# Mutating a minibinder against acylphosphatase

Our target was acylphosphatase from Actinomycetota.

Target sequence: MAVRRRVLVSGRVQGVFFREACRRRAEGEGVAGAIRNLPDGRVEASFEGDPDAVRRLVVWCRSGPPSATVEELEEIEEDPIGETGFRVL

Starting minibinder: MDRELERELRRLLREFARNPEPEIGMRIQRYMRRLLERGVLDEFLLEAVRRALEEGARKAEGGEAKRDSVSDLRIYLNEAAREVRAR

Predicted complex (target, then binder):
Amino acid sequence: MAVRRRVLVSGRVQGVFFREACRRRAEGEGVAGAIRNLPDGRVEASFEGDPDAVRRLVVWCRSGPPSATVEELEEIEEDPIGETGFRVL
Amino acid sequence: MDRELERELRRLLREFARNPEPEIGMRIQRYMRRLLERGVLDEFLLEAVRRALEEGARKAEGGEAKRDSVSDLRIYLNEAAREVRAR
Repeated sequence: MAVRRRVLVSGRVQGVFFREACRRRAEGEGVAGAIRNLPDGRVEASFEGDPDAVRRLVVWCRSGPPSATVEELEEIEEDPIGETGFRVL
Repeated sequence: MDRELERELRRLLREFARNPEPEIGMRIQRYMRRLLERGVLDEFLLEAVRRALEEGARKAEGGEAKRDSVSDLRIYLNEAAREVRAR
């Protein structure tokens, strides 16, 4: 059964290609959702799909791409909405 | 080594200006970071990057990934410029 998670990532996470790296991983895992840069400097993502695949993506977000420094990650449970595909907003 | 890094950066900038794909943008950031660490990233190279970003932004029309690539690289350029000027 699918799960959905929203994450808010803080630190030096913009200007490091966080969104592109995340999209490539989500597509490779078959996970749906979206990712965007927030005006306050954080990165926000939603992941929907297989529980194990979603968990792996959330864990990856704690490190991010090589150039990122992730200082904090907030994880929020949400109900699945039947989203397909992964988009960079 | 420094001359080679600069030559490759300028090649990537030409590619990015015509087609701002994220993979090209990520490579540009990597070369800029190396040049910055070695103390040879200067205002002339920063201006070359800025010009490539402006041209790439015009070519990013219709492509979300391309617009994001320009946005990410612009953020990095601003950070790198601040560091260069602080030296």

Every structure and binding outcome here came from computation, and none was measured.

## Round 1: D to H at position 68, D to T at position 72

With these two mutations in the binder's fourth helix, predicted affinity fell. Both aspartates had formed salt bridges with the target's R19, and the variant could not be placed reliably. Removing the negative charge facing that arginine was a likely cause. The starting sequence remained our working design.

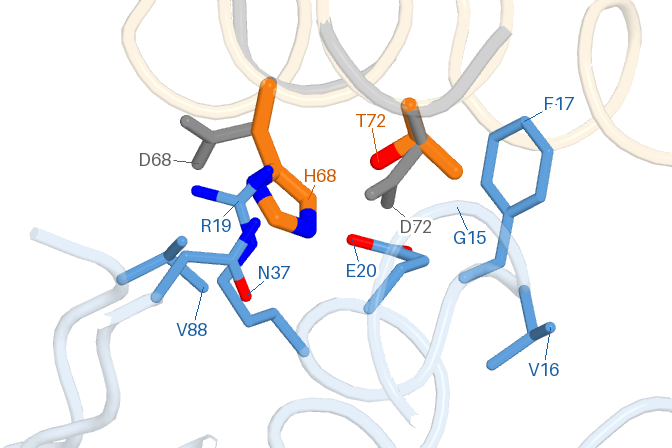
D to H at 68 and D to T at 72, overlaid on the earlier pose near R19 and F17, with old side chains gray, new ones orange and target residues blue. Dashes in these pictures mark polar contacts in a single prediction; some don't hold up in repeat predictions, and the text doesn't count them.

## Round 2: R to D at position 33, I to Y at position 75

This pair was expected to make a weaker binder, and was dropped. R33, in the second helix, had hydrogen-bonded to the target's S67, while I75, in the fourth, had rested against target G15. With no trustworthy model of the complex, we could not separate the charge reversal from the added bulk.

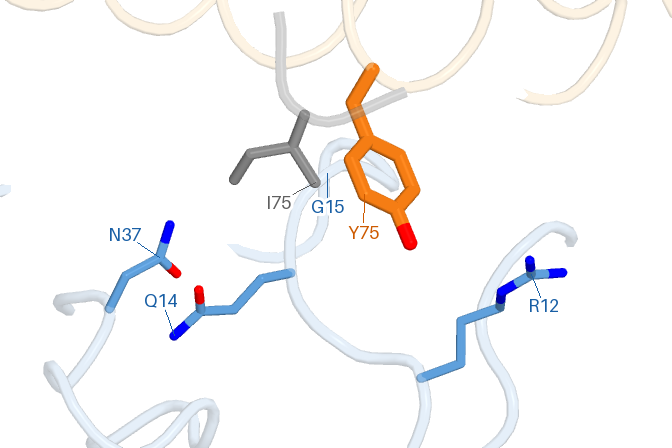
I to Y at 75, beside target Q14 and G15.

## Round 3: E to D at position 64, D to S at position 72

Predicted affinity fell, and the binding arrangement became uncertain. E64 had only grazed the target's V88 and L89, so suspicion rested on position 72, where serine could not replace the salt bridge to target R19. We kept neither mutation.

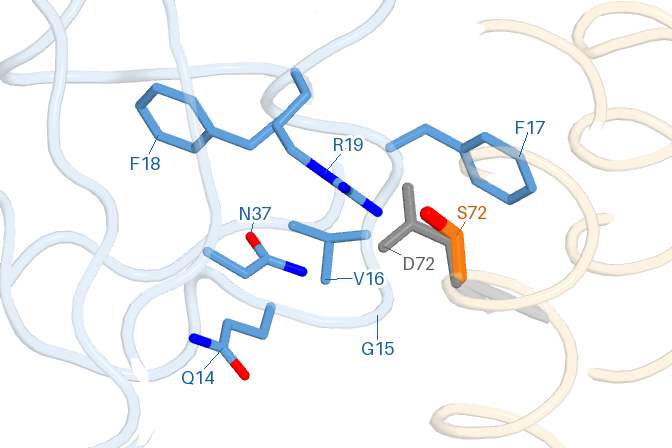
D to S at 72, overlaid on the earlier pose near target F17 and R19.

## Round 4: Q to N at position 29, D to E at position 72

Here predicted affinity rose, and the variant became the working design. N29 preserved the glutamine's contact with target F17 and its hydrogen bond to the G15 backbone. E72 kept the R19 salt bridge and added hydrogen bonds to the target's N37 and the backbone of G15, V16 and F17. Nearby, the binder's L73 gained contact with F17.

Glutamate is one carbon longer than aspartate, which probably let its carboxylate reach the loop's backbone NH groups, although the two mutations were not tested separately.

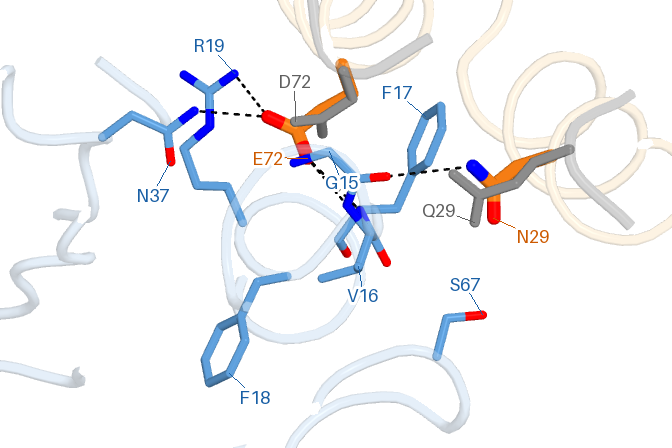
D to E at 72 and Q to N at 29, around target G15, V16, F17, R19 and N37.

## Round 5: N to H at position 29, Y to F at position 76

The result was expected to be a stronger binder, and we carried both mutations forward. H29 retained the contacts with target G15 and F17 and also leaned against V16. F76, like the tyrosine before it, only brushed G15, and now R12 as well. Extra contact with the target's loop may have helped, but these modest shifts offered no firm explanation.

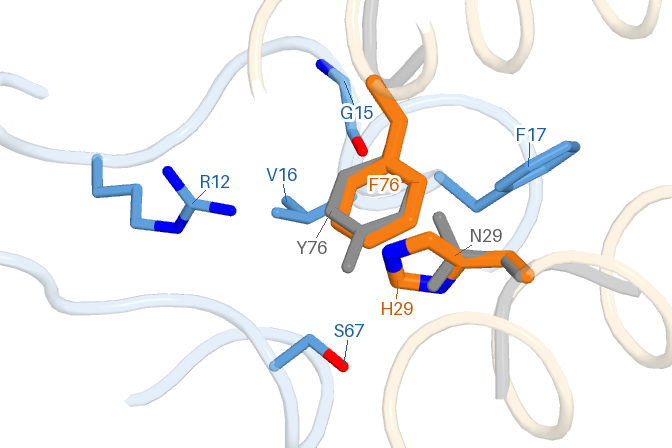
N to H at 29 and Y to F at 76, near target R12, G15, V16 and F17.

## Round 6: P to I at position 22, E to Y at position 79

Predicted affinity rose sharply, giving us a new working design. In the second helix, P22 had touched target E20, and isoleucine reached F17 too. In the fourth, E79 gave up a salt bridge with target R12, and tyrosine lay against that arginine instead. Added nonpolar contact plausibly outweighed both the lost bridge and the loss of H29's hydrogen bond to the target backbone.

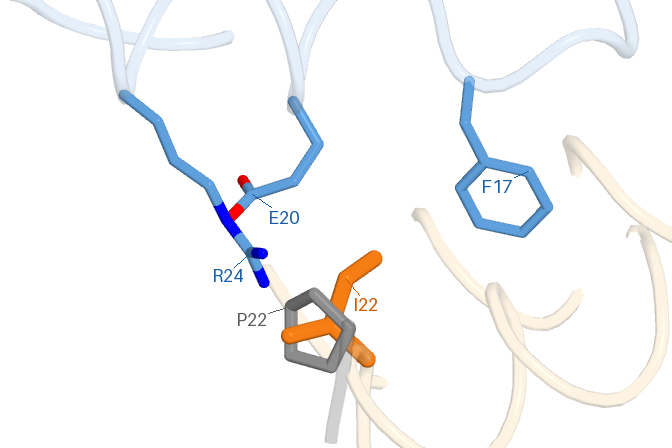
P to I at 22, with target F17, E20 and R24.

## Round 7: M to Y at position 26, R to Y at position 33, E to F at position 72, I to T at position 75

Predicted affinity fell steeply, no dependable placement emerged, and the set was discarded. M26 had lain against target F17, E20 and R24, R33 against S67, and I75 against Q14 and G15. Phenylalanine could make none of E72's polar bonds, making it a strong suspect among the four.

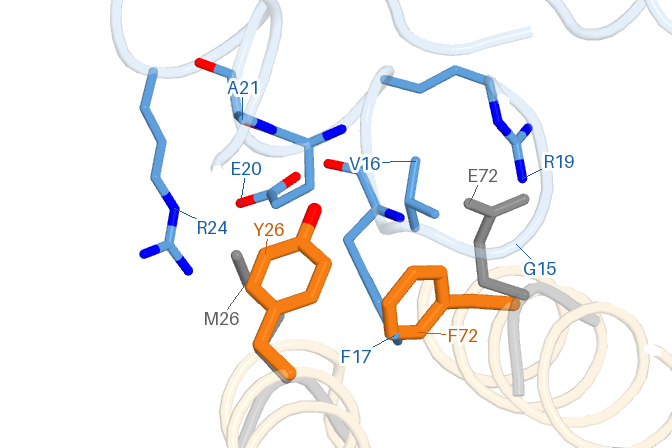
E to F at 72 and M to Y at 26, overlaid on the earlier pose near target F17, R19 and E20.

## Round 8: R to H at position 33, S to Y at position 69, F to I at position 76, Y to W at position 79

We set this variant aside as a much weaker predicted binder. Previously, R33 had bonded to target S67, S69 had skimmed F17, and F76 and Y79 had covered G15 and R12. Larger rings at 69 and 79 might have crowded the interface, but the model was too uncertain to tell.

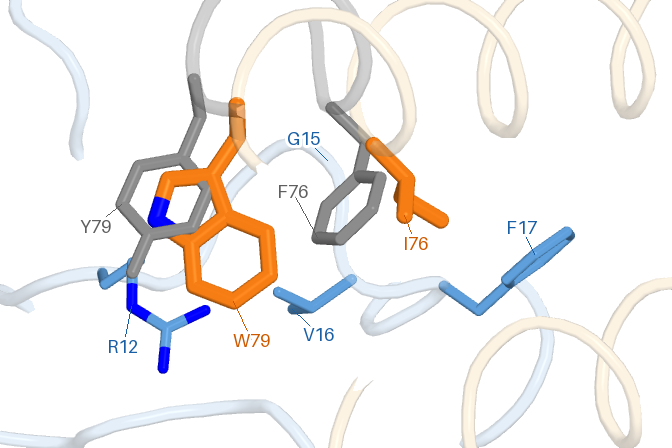
F to I at 76 and Y to W at 79, near target R12 and G15.

## Round 9: D to S at position 2, E to A at position 6, H to N at position 29, R to Y at position 33

Predicted affinity rose, and all four mutations entered the working design. Positions 2 and 6, in the first helix, had no consistent target contact before or after. N29 gave up histidine's contact with target V16, but stayed against F17 and hydrogen-bonded to S67 and the G15 backbone. Y33 rested on S67 without arginine's hydrogen bond. The small amide at 29 seemed well suited to linking two target loops, though its contribution was not isolated.

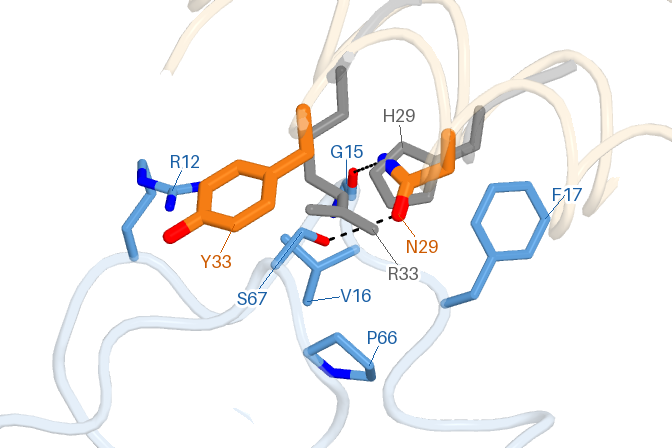
H to N at 29 and R to Y at 33, near target G15, F17 and S67.

## Round 10: I to T at position 24, A to R at position 65

Predicted affinity was essentially unchanged, so the working design stood. Neither isoleucine nor threonine at 24 engaged the target. Unlike alanine, R65 reached it, forming a salt bridge with E20 while approaching the target's positive R23 and R24. Attraction and repulsion may have cancelled.

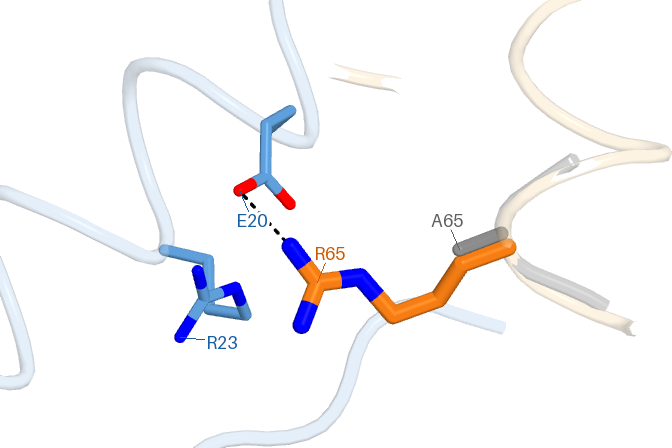
A to R at 65, beside target E20 and R23.

## Round 11: L to Q at position 73, F to R at position 76

This variant was expected to be a far weaker binder, lacked a reliable docked position, and was dropped. L73 had nestled against target F17, and F76 against G15. Polar replacements probably suited those close contacts poorly, and arginine may also have been repelled by target R12.

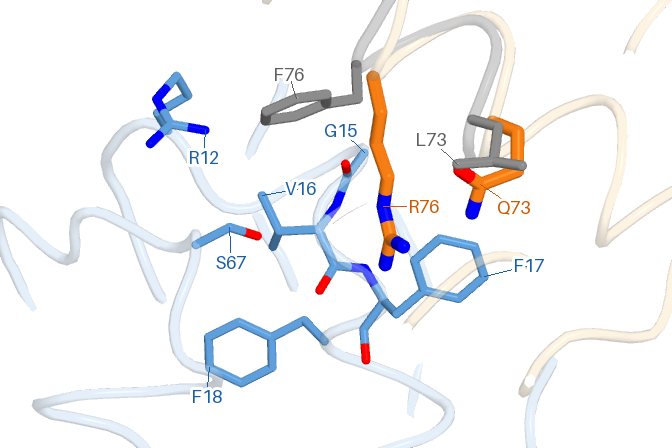
F to R at 76 and L to Q at 73, overlaid on the earlier pose near target R12, G15 and F17.

## Round 12: Y to K at position 33, S to D at position 69

A large fall in predicted affinity ruled out this pair. K33 still touched target S67, and D69 pressed against F17, which serine had only skimmed. The binder's M26 lost contact with target E20. Placing a carboxylate against a nonpolar ring may have been costly, but the contacts did not fully explain so large a drop.

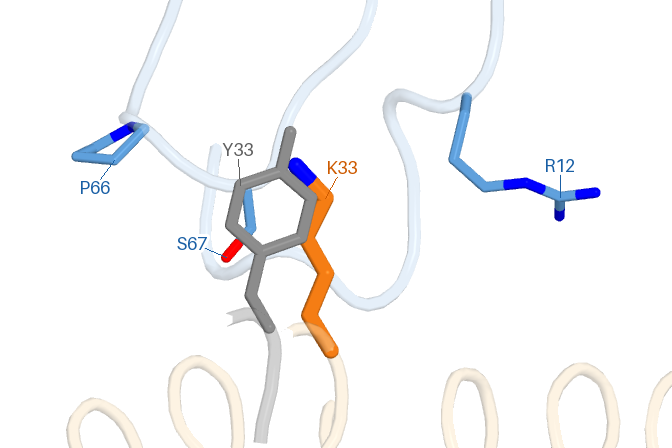
Y to K at 33, near target P66 and S67.

## Round 13: I to R at position 22, L to Y at position 73

Predicted affinity dropped sharply, and we kept neither mutation. I22 and L73 had both contacted target F17, from different helices. One became charged and the other bulkier, possibly spoiling the fit around that ring, though no credible model of the complex was available to show it.

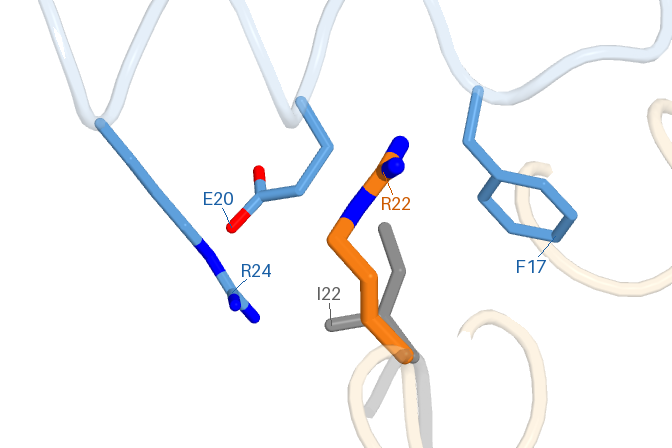
I to R at 22, overlaid on the earlier pose near target F17, E20 and R24.

## Round 14: D to Y at position 68, Y to D at position 79

The variant was expected to be a weaker binder and was not adopted. Y68 spread across target F17, R19, E20 and V88 and hydrogen-bonded to the E20 backbone, but sacrificed the R19 salt bridge. D79 scarcely reached target R12, where tyrosine had sat. Apparently the new contacts did not repay those losses.

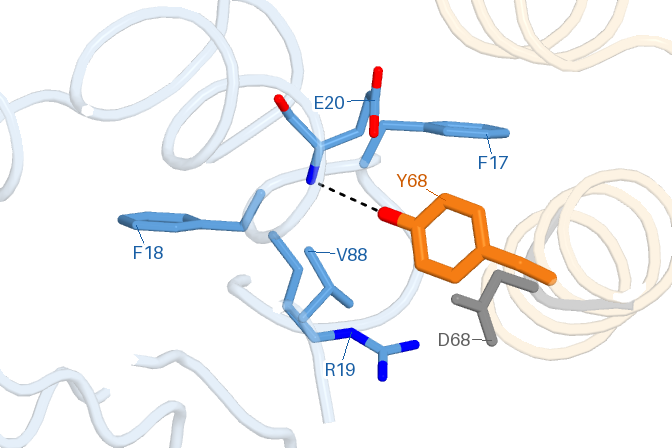
D to Y at 68, among target F17, R19, E20 and V88.

## Round 15: A to R at position 65, R to E at position 67

Predicted affinity held about level, leaving the working design as it was. Binder position 67 made no lasting target contact with either charge. R65 again paired with target E20 while sitting near R23, suggesting that a salt bridge bought little on this patch of mixed charge.

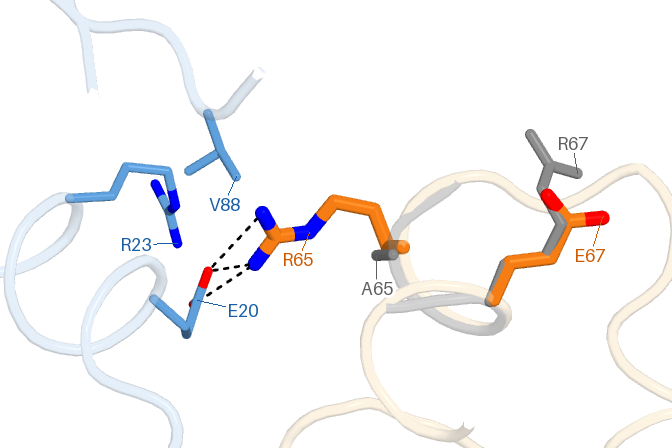
A to R at 65 and R to E at 67, with target E20, R23 and V88.

## Round 16: M to A at position 26, Y to F at position 33, I to V at position 75, F to Y at position 76

This combination was expected to be a much weaker binder, could not be positioned with confidence, and was discarded. M26 had spanned target F17, E20 and A21, and I75 had touched Q14 and G15. Shortening both probably removed useful contact. The hydroxyl changes at 33 and 76, facing target S67 and G15, could also have contributed.

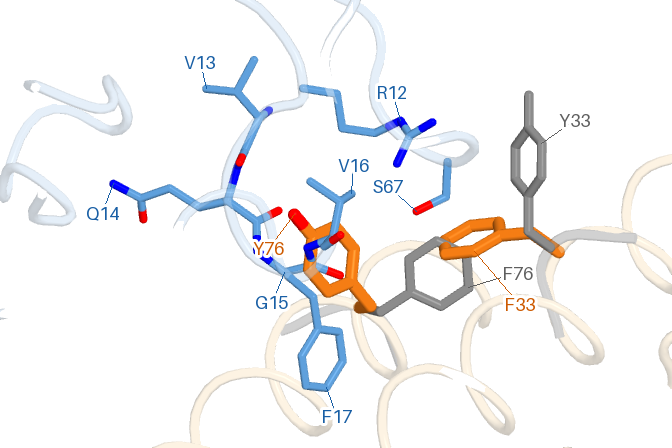
F to Y at 76 and Y to F at 33, overlaid on the earlier pose near target G15 and S67.

## Round 17: M to Q at position 26, E to Q at position 72

Predicted affinity plunged, leaving no convincing placement, and the working design stayed. Both replacements roughly preserved size. Glutamine, however, put a polar group where M26 had met target F17 and A21, and removed the charge that E72 had offered R19 and the loop backbone. Shape alone seemed insufficient for at least one of these positions.

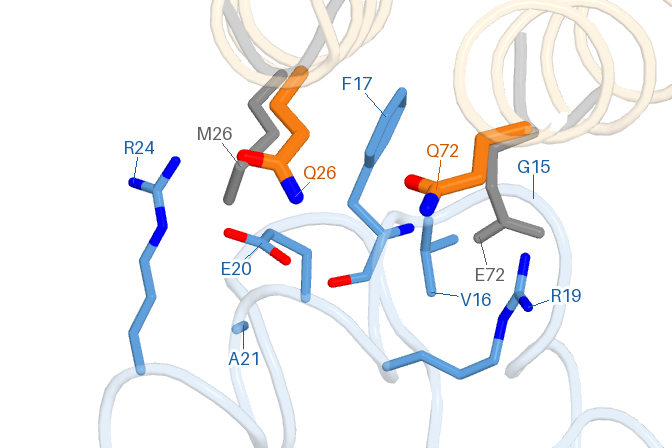
E to Q at 72 and M to Q at 26, overlaid on the earlier pose near target F17, R19 and A21.

## Round 18: M to K at position 26, S to Q at position 71, F to L at position 76, Y to L at position 79

Predicted affinity fell heavily, and we passed over this variant, which docked differently. K26 left target F17, E20 and A21 and merely grazed S67, while position 71 lost its faint contact with R19. L76 moved from G15 to F17, and L79 from R12 to F17, A21 and R24. Losing methionine and both rings may have undermined the earlier arrangement.

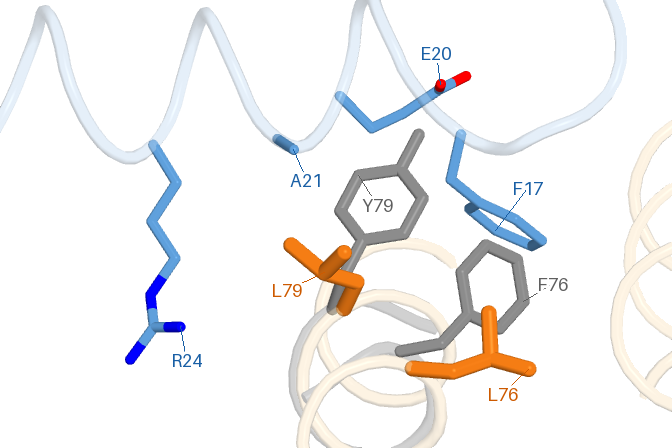
Y to L at 79 and F to L at 76, with the old binder overlaid on the new pose near target F17, A21 and R24.

## Round 19: I to V at position 22, E to R at position 23, D to S at position 68, E to K at position 72

This design was expected to be a far weaker binder, had no well-defined placement, and was not kept. E23 had paired with target R24, and D68 and E72 with R19. Removing those acids and introducing positive charges probably turned attraction into repulsion. Valine also shortened the side chain that had reached target F17 and E20.

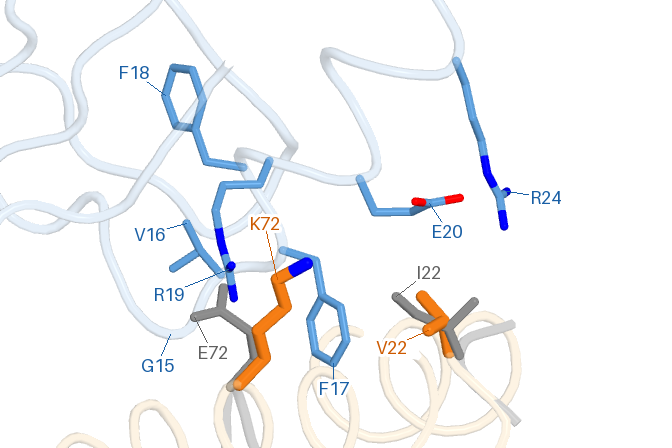
E to K at 72 and I to V at 22, overlaid on the earlier pose near target F17, R19 and E20.

## What this target wants from a binder

The best design was the one from round 9, with a confidently modelled interface and far higher predicted affinity than the start.

Final sequence: MSRELARELRRLLREFARNPEIEIGMRINRYMYRLLERGVLDEFLLEAVRRALEEGARKAEGGEAKRDSVSELRIFLNYAAREVRAR

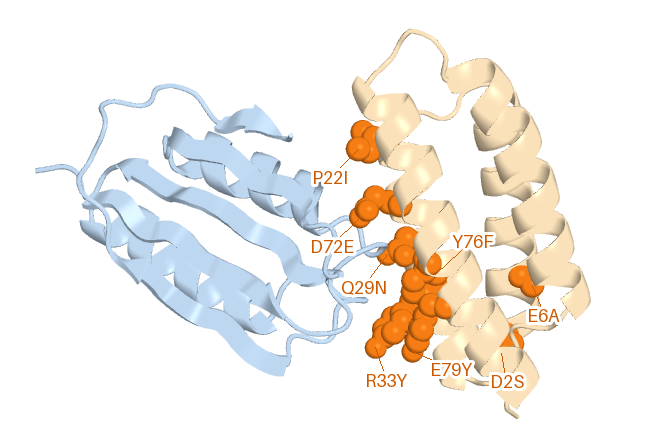
The final complex, with the target pale blue, the binder pale orange and side chains that differ from the start as orange spheres.

Because mutations always came in groups, each preference remained an inference. Most clearly, the predictions favored glutamate at binder position 72, engaging the target's G15 to F17 backbone, R19 and N37. Every variant without an acid there lost predicted affinity. The acids D68 and E23 added salt bridges to target R19 and R24.

Around target F17, the predictions favored the nonpolar I22, M26 and L73, with the small polar N29 bonding to G15 and S67. They also favored I75 and F76 against target G15, and tyrosines at 33 and 79 against S67 and R12.

They argued against removing or reversing the acids facing the target's arginines, putting charged or polar groups in place of the nonpolar residues around F17 and G15, and trimming M26 or I75. An extra salt bridge to target E20, so close to R23, brought no predicted gain.